The surface that this binder covered on the divalent-cation tolerance protein CutA, from Methylococcaceae, took in parts of two helices, the loops next to them and a stretch of strands. Against it lay a 90-residue minibinder, which made its contacts mostly from its own strands. All the structures were computed, and each outcome describes how binding was predicted to shift, with nothing measured at the bench.

The target sequence was: MQECVVLSTSPDPDTARNLARRLVELELAACVNVIPGIESHYRWNGALECESEHLLLIKTHESRLIALEREIRKMVPYETPEFLVLPMKGGSEDYLAWMRQGLGLEVGS

The binder started as: GRLLLKIKVTGKLGDLKLKITSVKNMSEEEIEVMKKKAKEALKELAPDIPLNELATREVEYKGETYNIFIHKLSDDPDNLEYNIFIYRKR

The two are predicted to dock like this:
């Protein structure tokens, strides 16, 4: 029903690469963009922290979200992995069709 | 969580080498203790970690609780590989 972008992070390039490959192999994502070198600023136990991380943009569909989150929890070394769902308001027709094909969803004939 | 220590582990079963790749806010004493605890966790947990998946272990040191995450990156018996991440829980 709804195409989504899921935002998630990784503390290292090995995790990011392995996760991205695995999610596409399992048809849980049509595409994963990995953006190295982000800075994450946050408060932890009253102190401000800054970490260098990798940002993952996971192009997927709402029907995949439960399995997607489960797979991320298996592979990402965080106690509380980032999993933020952004519904797609729209996209170009051919790009969205390509996404559904990569997710194993029915493609209109 | 607050990431304190990253460790790369490589080698063969029975001859695994640990290399610290990142340290944040830890004394030499704390680093050596956490390396030892990471080695113990790896020995106990590694046999059961599926490729590309994690195992976790909670440990305590001087009243603080830490999480050790062990990520298995290779199951080639001649070239085993893991990443270990150590976080302070609180």
């Amino acid at each position: 029903m709804q195409e989504c972008v899921v935002l998630s992070t990784s503390p290292d390039p090995d995790t990011a690469r392995n996760l991205a490959r695995r999610l596409v192999e399992l048809e849980l994502a049509a595409c994963v963009n990995v953006i190295p070198g982000i800075e994450s600023h946050y408060r932890w136990n009253g102190a401000l922290e800054c970490e260098s991380e990798h940002l993952l943009l996971i192009k997927t569909h709402e029907s995949r979200l439960i399995a997607l989150e489960r797979e991320i929890r298996k592979m990402v070394p965080y106690e509380t992995p980032e999993f933020l769902v952004l519904p797609m308001k729209g996209g170009s027709e051919d790009y969205l069709a390509w996404m559904r094909q990569g997710l194993g969803l029915e493609v209109g004939s | 969580g607050r990431l304190l220590l990253k460790i790369k582990v490589t080698g063969k079963l029975g001859d695994l080498k640990l290399k610290i790749t990142s340290v944040k806010n830890m004394s030499e004493e704390e680093i050596e203790v956490m390396k030892k605890k990471a080695k113990e966790a790896l020995k106990e947990l590694a046999p059961d970690i599926p490729l590309n998946e994690l195992a976790t272990r909670e440990v305590e040191y001087k009243g603080e609780t830490y999480n050790i995450f062990i990520h298995k990156l290779s199951d080639d018996p001649d070239n085993l590989e893991y990443n270990i991440f150590i976080y302070r829980k609180r």

At the outset, the binder's L54, F69, F85 and Y87 gathered around the target's P77, in a loop running from V76 to E79. Binder residues N52, H71 and N83 made hydrogen bonds with the target's helix at D14, T15 and N18. Farther out, the binder's R2, K8, K24 and K89 formed salt bridges with the target's E49, D14, E51 and E79, respectively. A script chose the changes, and each step was built on the running best and compared with it.

The first step, E53S/K89E, was predicted to be deleterious. The binder's E53 had rested against the target's K74, and its K89 had paired with the target's E79. The variant could not be placed on the target with confidence, so its contacts were unknown. A glutamate facing E79 might have turned attraction into repulsion, though the shorter side chain at 53 could also have mattered. The starting design remained the running best.

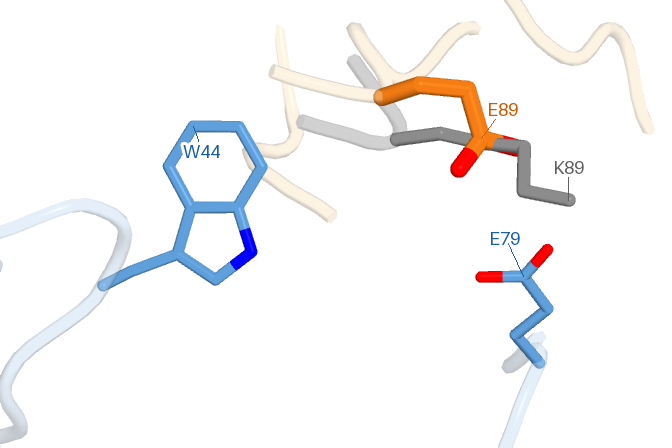
K89E is shown with the target's W44 and E79, with the old side chain in gray, the new one in orange and target residues in blue. Here and below, any dashes link polar atoms that lie close in one sampled model; a bond that most other predictions lack is treated as absent in the text.

With G1I/N52L/R88I, predicted binding was about the same. Leucine at 52 gave up the hydrogen bond to the target's N18 but still lay against N18 and M75, which suggested that this bond was dispensable. I1 reached the target's E79, and I88 settled against its W44, which the arginine had only grazed. The added contact brought no net gain, and the changes were dropped.

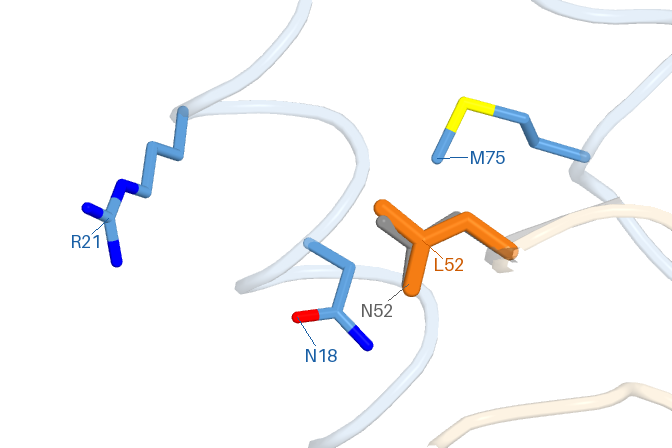
N52L is shown with the target's N18, R21 and M75.

L3V/E53L/F85L was expected to be a weaker binder and was set aside. No reliable model of the complex emerged. Beforehand, the binder's L3 had only brushed the target's E51, and E53 had leaned on K74, while the ring of F85 had spanned P11, D12 and P77. Aromatic rings sit well against prolines, so the smaller leucine at 85 was a plausible cause, though it was never tested alone.

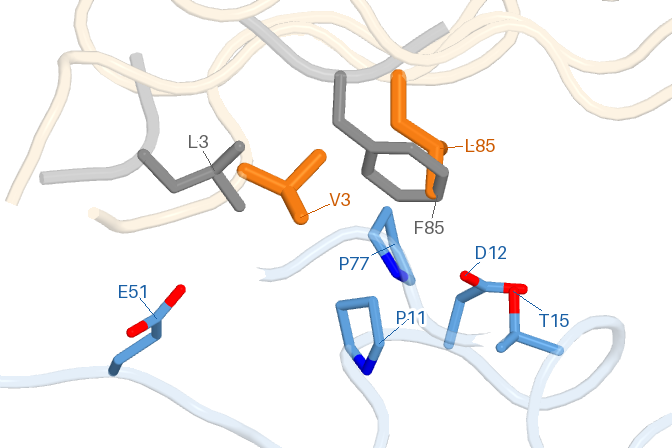
F85L and L3V are shown with the target's P11, D12, T15, E51 and P77.

E81D was predicted to be neutral. The binder's glutamate had been close to the like charge of the target's D14, and the shorter aspartate made no lasting contact. Elsewhere, the binder's E53 came away from the target's K74. Either both effects were small or they offset each other, and E81 stayed.

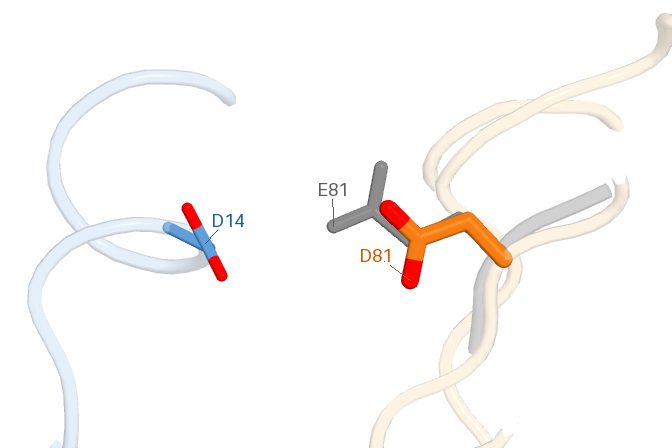
E81D is shown with the target's D14.

L73I likewise left predicted binding essentially unchanged. The binder's leucine had lain against the target's D14, whereas isoleucine only skimmed D14 and N18. A hydrocarbon side chain beside an aspartate probably had little to lose by loosening its contact. The change was not kept.

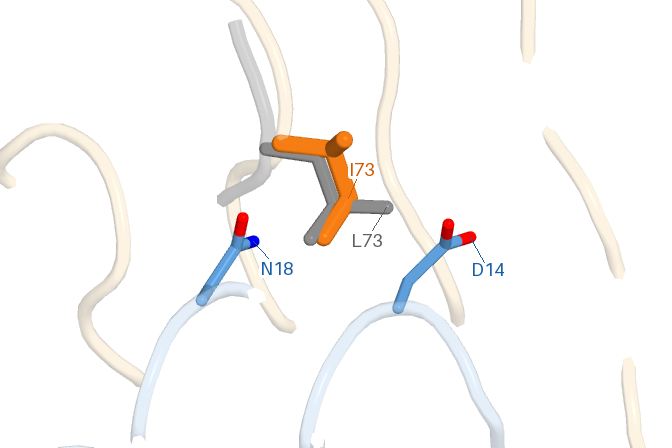
L73I is shown with the target's D14 and N18.

N52F/L54I/Y87F was expected to be a much stronger binder. F52 laid a ring against the target's N18, in place of the asparagine's hydrogen bond and its contact with M75. I54 preserved the backbone-to-backbone hydrogen bond with the target's K74 and stayed against M75, V76 and P77. F87, lacking the hydroxyl, lost the hydrogen bond to the backbone of P77 and rested on Y78.

Since contacts were mostly lost, they did not readily explain the gain. One possibility was that nonpolar side chains suited these sites better, because a polar group must shed water to enter an interface and its hydrogen bond may not repay that cost. No single change could be credited, and all three entered the new running best.

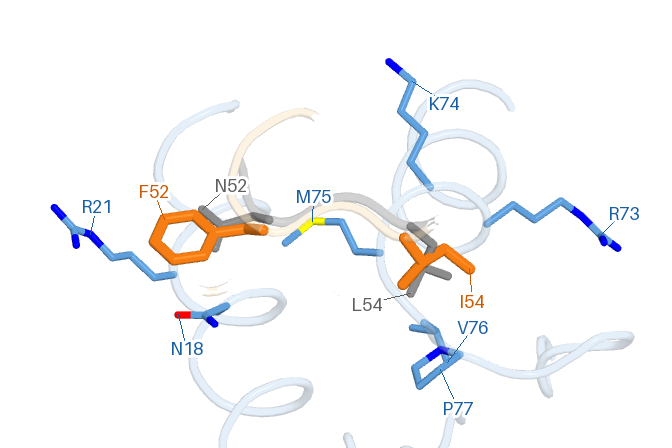
L54I and N52F are shown with the target's N18, R21 and the stretch from R73 to P77.

For L3N, predicted binding hardly moved. The binder's leucine had been in glancing contact with the target's P11 and E51, and the asparagine variant made a hydrogen bond to E51 through its backbone. A bond at this margin apparently added little, and L3 was retained.

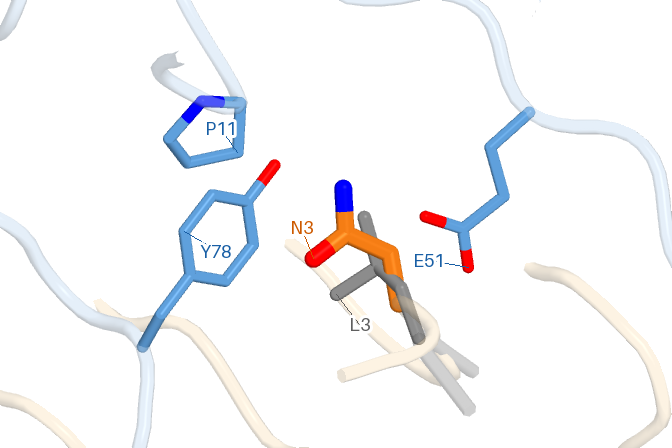
L3N is shown with the target's P11, E51 and Y78.

R2N/F52G/F69W was computed to be highly unfavorable, and the way it sat on the target was left uncertain. The binder's R2 had lain along the target's W44 and formed a salt bridge with E49, F52 had covered N18, and F69 had fitted against P77 and Y78. Asparagine removed a charge, glycine removed a ring and could have loosened its strand, and tryptophan demanded more room. Any of these might have done the damage, and none was carried forward.

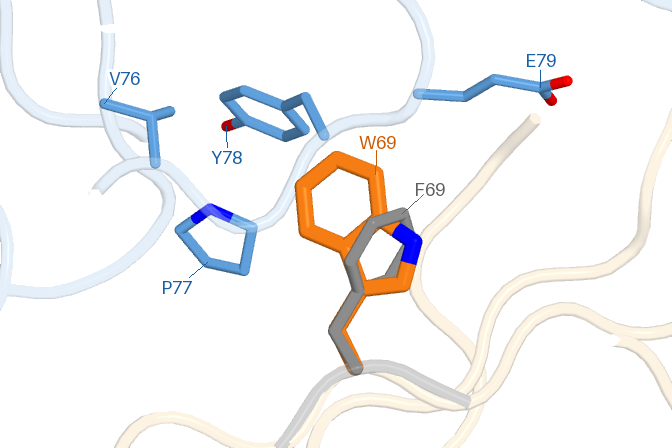
F69W is shown with the target's V76, P77, Y78 and E79, with the variant laid onto the earlier design's pose.

K36E/T56K was predicted to be beneficial and became the running best. Position 36, in the binder's helix, stayed clear of the target with either residue. At 56, threonine had made no consistent contact, but the longer, positively charged lysine formed a salt bridge with the target's E79, while the binder's K89 lost its own bridge to that residue. K56 may have been the better-placed partner, although an indirect effect of K36E could not be excluded.

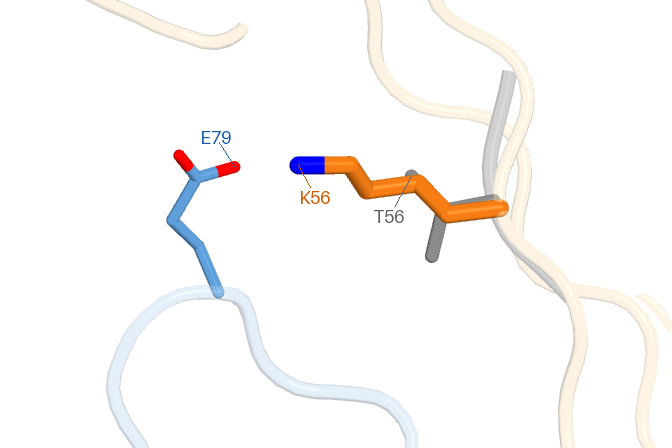
T56K is shown with the target's E79.

Predicted binding was weaker with G1Y/R2L/K89Y. L2 still lay against the target's W44 and E49 but could not form the arginine's salt bridge. Y1 reached the target's E79, Y89 merely grazed W44, and the binder's R88 slipped off W44. New salt bridges appeared from the binder's K24 to E49 and from its E53 to R22, but evidently did not compensate. Removing positive charge beside an acidic surface was a reasonable explanation, and the running best stood.

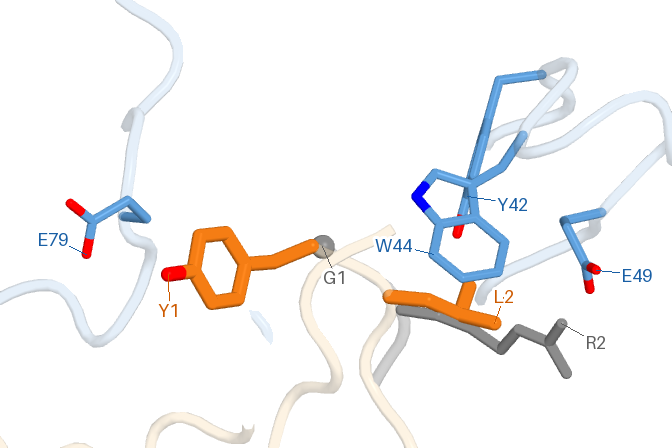
R2L and G1Y are shown with the target's Y42, W44, E49 and E79.

N67F/F69W was expected to be a far weaker binder and was rejected. It yielded no trustworthy arrangement on the target. The binder's N67 had hydrogen-bonded to the target's E79, which a phenylalanine side chain cannot do, and F69 had sat against P77 and Y78. Both variants containing F69W had now suffered large predicted losses. That suggested tryptophan was too bulky here, though each time it came with other changes.

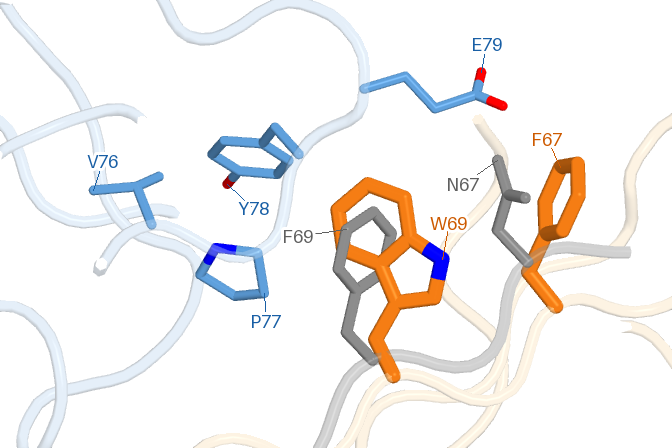
F69W and N67F are shown with the target's V76, P77, Y78 and E79.

With H71Q, predicted binding was stronger. The binder's histidine had rested against the target's T15 and hydrogen-bonded to it. Glutamine kept a hydrogen bond to T15 and added one to the backbone of M75. Its flexible amide can donate and accept at once, which probably helped it link these two parts of the target. Elsewhere, the binder's E53 gained a salt bridge with R22, and I54 drew away from V76. As the only change, H71Q could be credited with the gain, and it joined the running best.

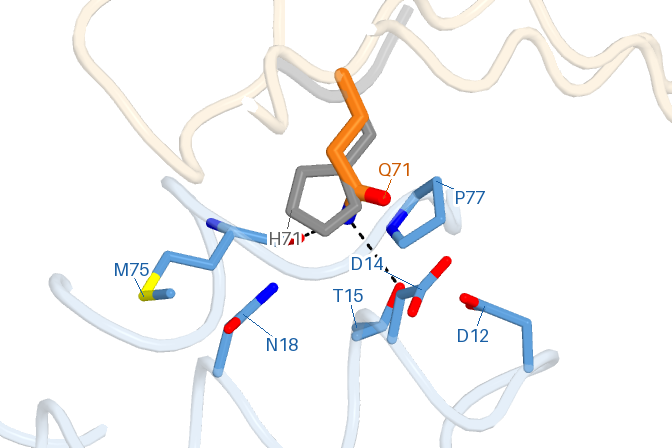
H71Q is shown with the target's D12, D14, T15, N18, M75 and P77.

K6L/I54D was computed to be unfavorable. The binder's K6 had donated a hydrogen bond to the backbone of the target's P11, whereas leucine only brushed D12. D54 kept the backbone bond with K74 and the contact with P77, but no longer lay against K74 and M75. The binder's F52 picked up M75, and the bridge from its E53 to R22 disappeared. A charge in a largely nonpolar site was a likely cost, as was the lost bond to P11. Neither change was adopted.

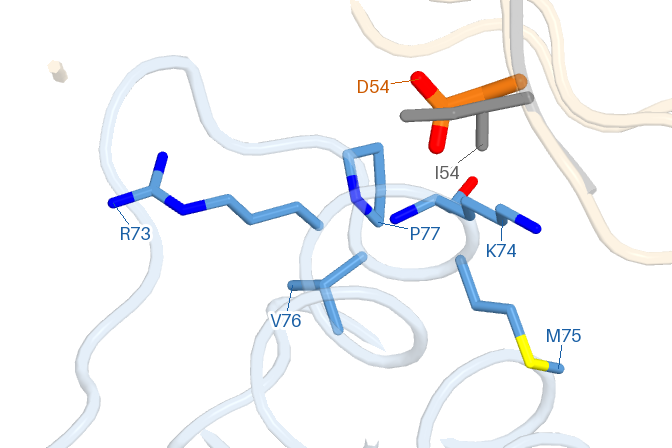
I54D is shown with the target's R73, K74, M75, V76 and P77.

I86V was predicted to be neutral and was not taken up. Although it lay between the binder's F85 and F87, neither residue at 86 engaged the target. Side chains alternate sides along a strand, so this one presumably pointed away from the interface.

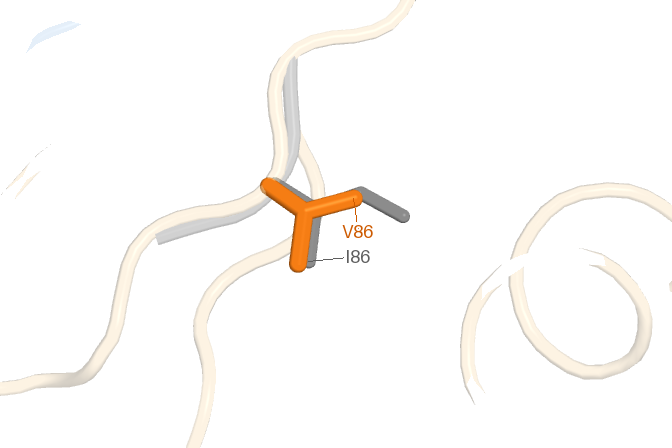
I86V is shown, with no target residue close enough to draw.

L13E/I70V also made no appreciable difference to predicted binding. The binder's loop position 13 and strand position 70 had no sustained contact with the target before or after, which probably explained why an added charge and a trimmed side chain were tolerated. The running best was unchanged.

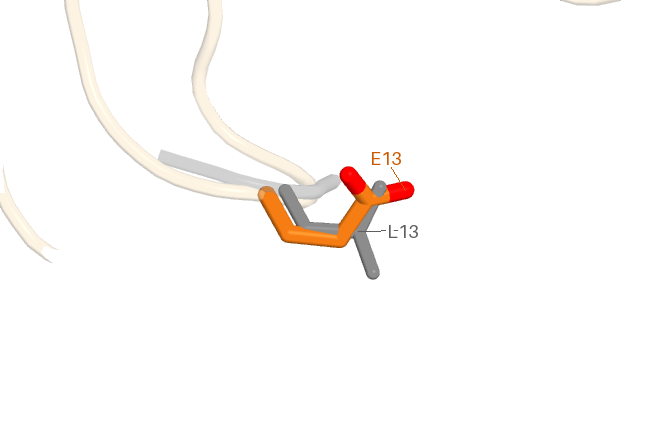
L13E is shown, with no target residue near enough to appear.

E81K was expected to bind about as well as the running best and was left behind. A lysine might have been drawn to the target's D14, but no such pairing formed, and by this stage the binder's glutamate was not in regular contact either. Together with E81D, this suggested that the charge at 81 mattered little.

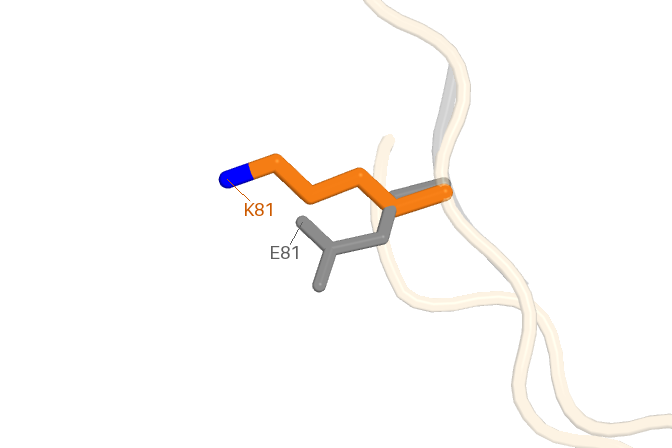
E81K is shown, with no target residue in range to be drawn.

For N83S/R90V, predicted binding was much weaker. The binder's N83 had hydrogen-bonded to the target's D14, and the shorter serine lost touch with the target. Position 90 only skimmed W44 and N45, whether arginine or valine. The binder's I54 regained V76, while its E53 lost the bridge to R22. The missing bond to D14 was the most direct explanation, though the loss of the arginine's charge might have contributed. Both changes were discarded.

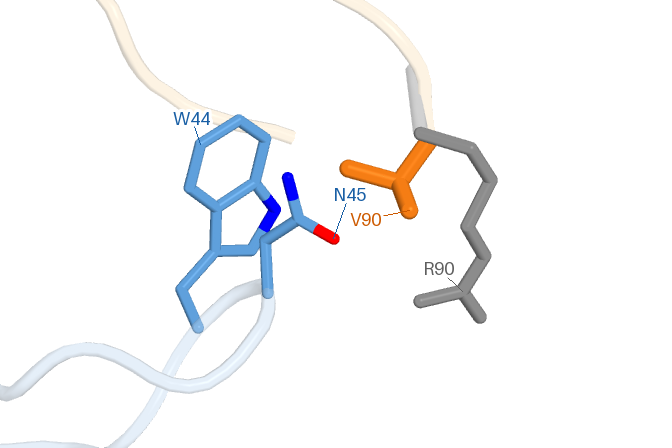
R90V is shown with the target's W44 and N45.

F52Y was predicted to be neutral. Tyrosine lay against the target's N18 just as phenylalanine had, and its hydroxyl found no hydrogen-bonding partner on the target. The site seemed to accept either ring, and F52 stayed.

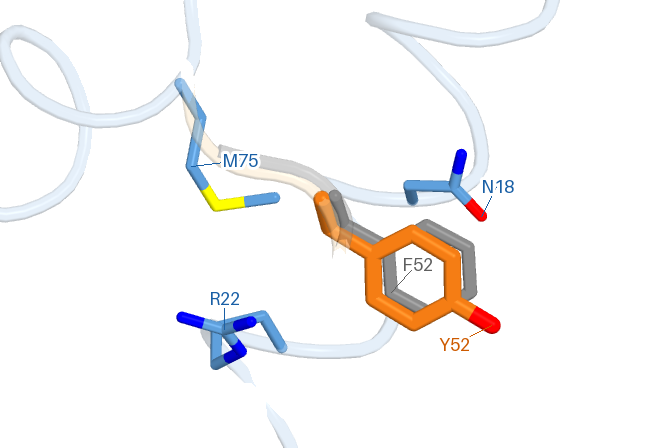
F52Y is shown with the target's N18, R22 and M75.

The best design overall therefore carried K36E/N52F/L54I/T56K/H71Q/Y87F and was expected to be a much stronger binder than the starting design. Its sequence was: GRLLLKIKVTGKLGDLKLKITSVKNMSEEEIEVMKEKAKEALKELAPDIPLFEIAKREVEYKGETYNIFIQKLSDDPDNLEYNIFIFRKR

Its interface was modelled with confidence. In that model, the target's E79 was paired with the binder's K89 again and K56 showed no persistent contact, so the salt bridge seen with T56K remained a tentative explanation for that step's gain.

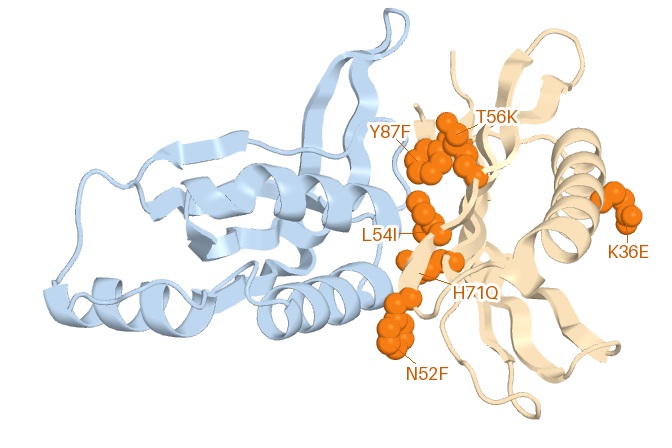
The whole final complex is shown with the target in pale blue, the binder in pale orange and the side chains that differ from the start as orange spheres.

Taken together, the predictions favored a nonpolar center around the target's M75, P77 and Y78. It was supplied by isoleucine at binder position 54, with its backbone bonded to K74, and by phenylalanines at 69, 85 and 87. Beside it, phenylalanine or tyrosine at 52 suited the target's N18. They also favored polar side chains of the right reach: glutamine at 71 to link T15 with the backbone of M75, asparagine at 83 for D14, asparagine at 67 for E79, and lysine at 6 for the backbone of P11. At the acidic rim, the best design kept R2, K8 and K24 against the target's E49, D14 and E51, along with a lysine near E79. Binder positions 3, 13, 70, 73, 81 and 86 tolerated substitutions without predicted gain.

The predictions argued against tryptophan at 69, aspartate at 54, a smaller side chain at 83 or 85, glycine at 52, and removing or reversing the positive charges at 2, 6 and 89. Each of those warnings came from combined changes, so they were less certain than the predicted preference for glutamine at 71, which was tested alone.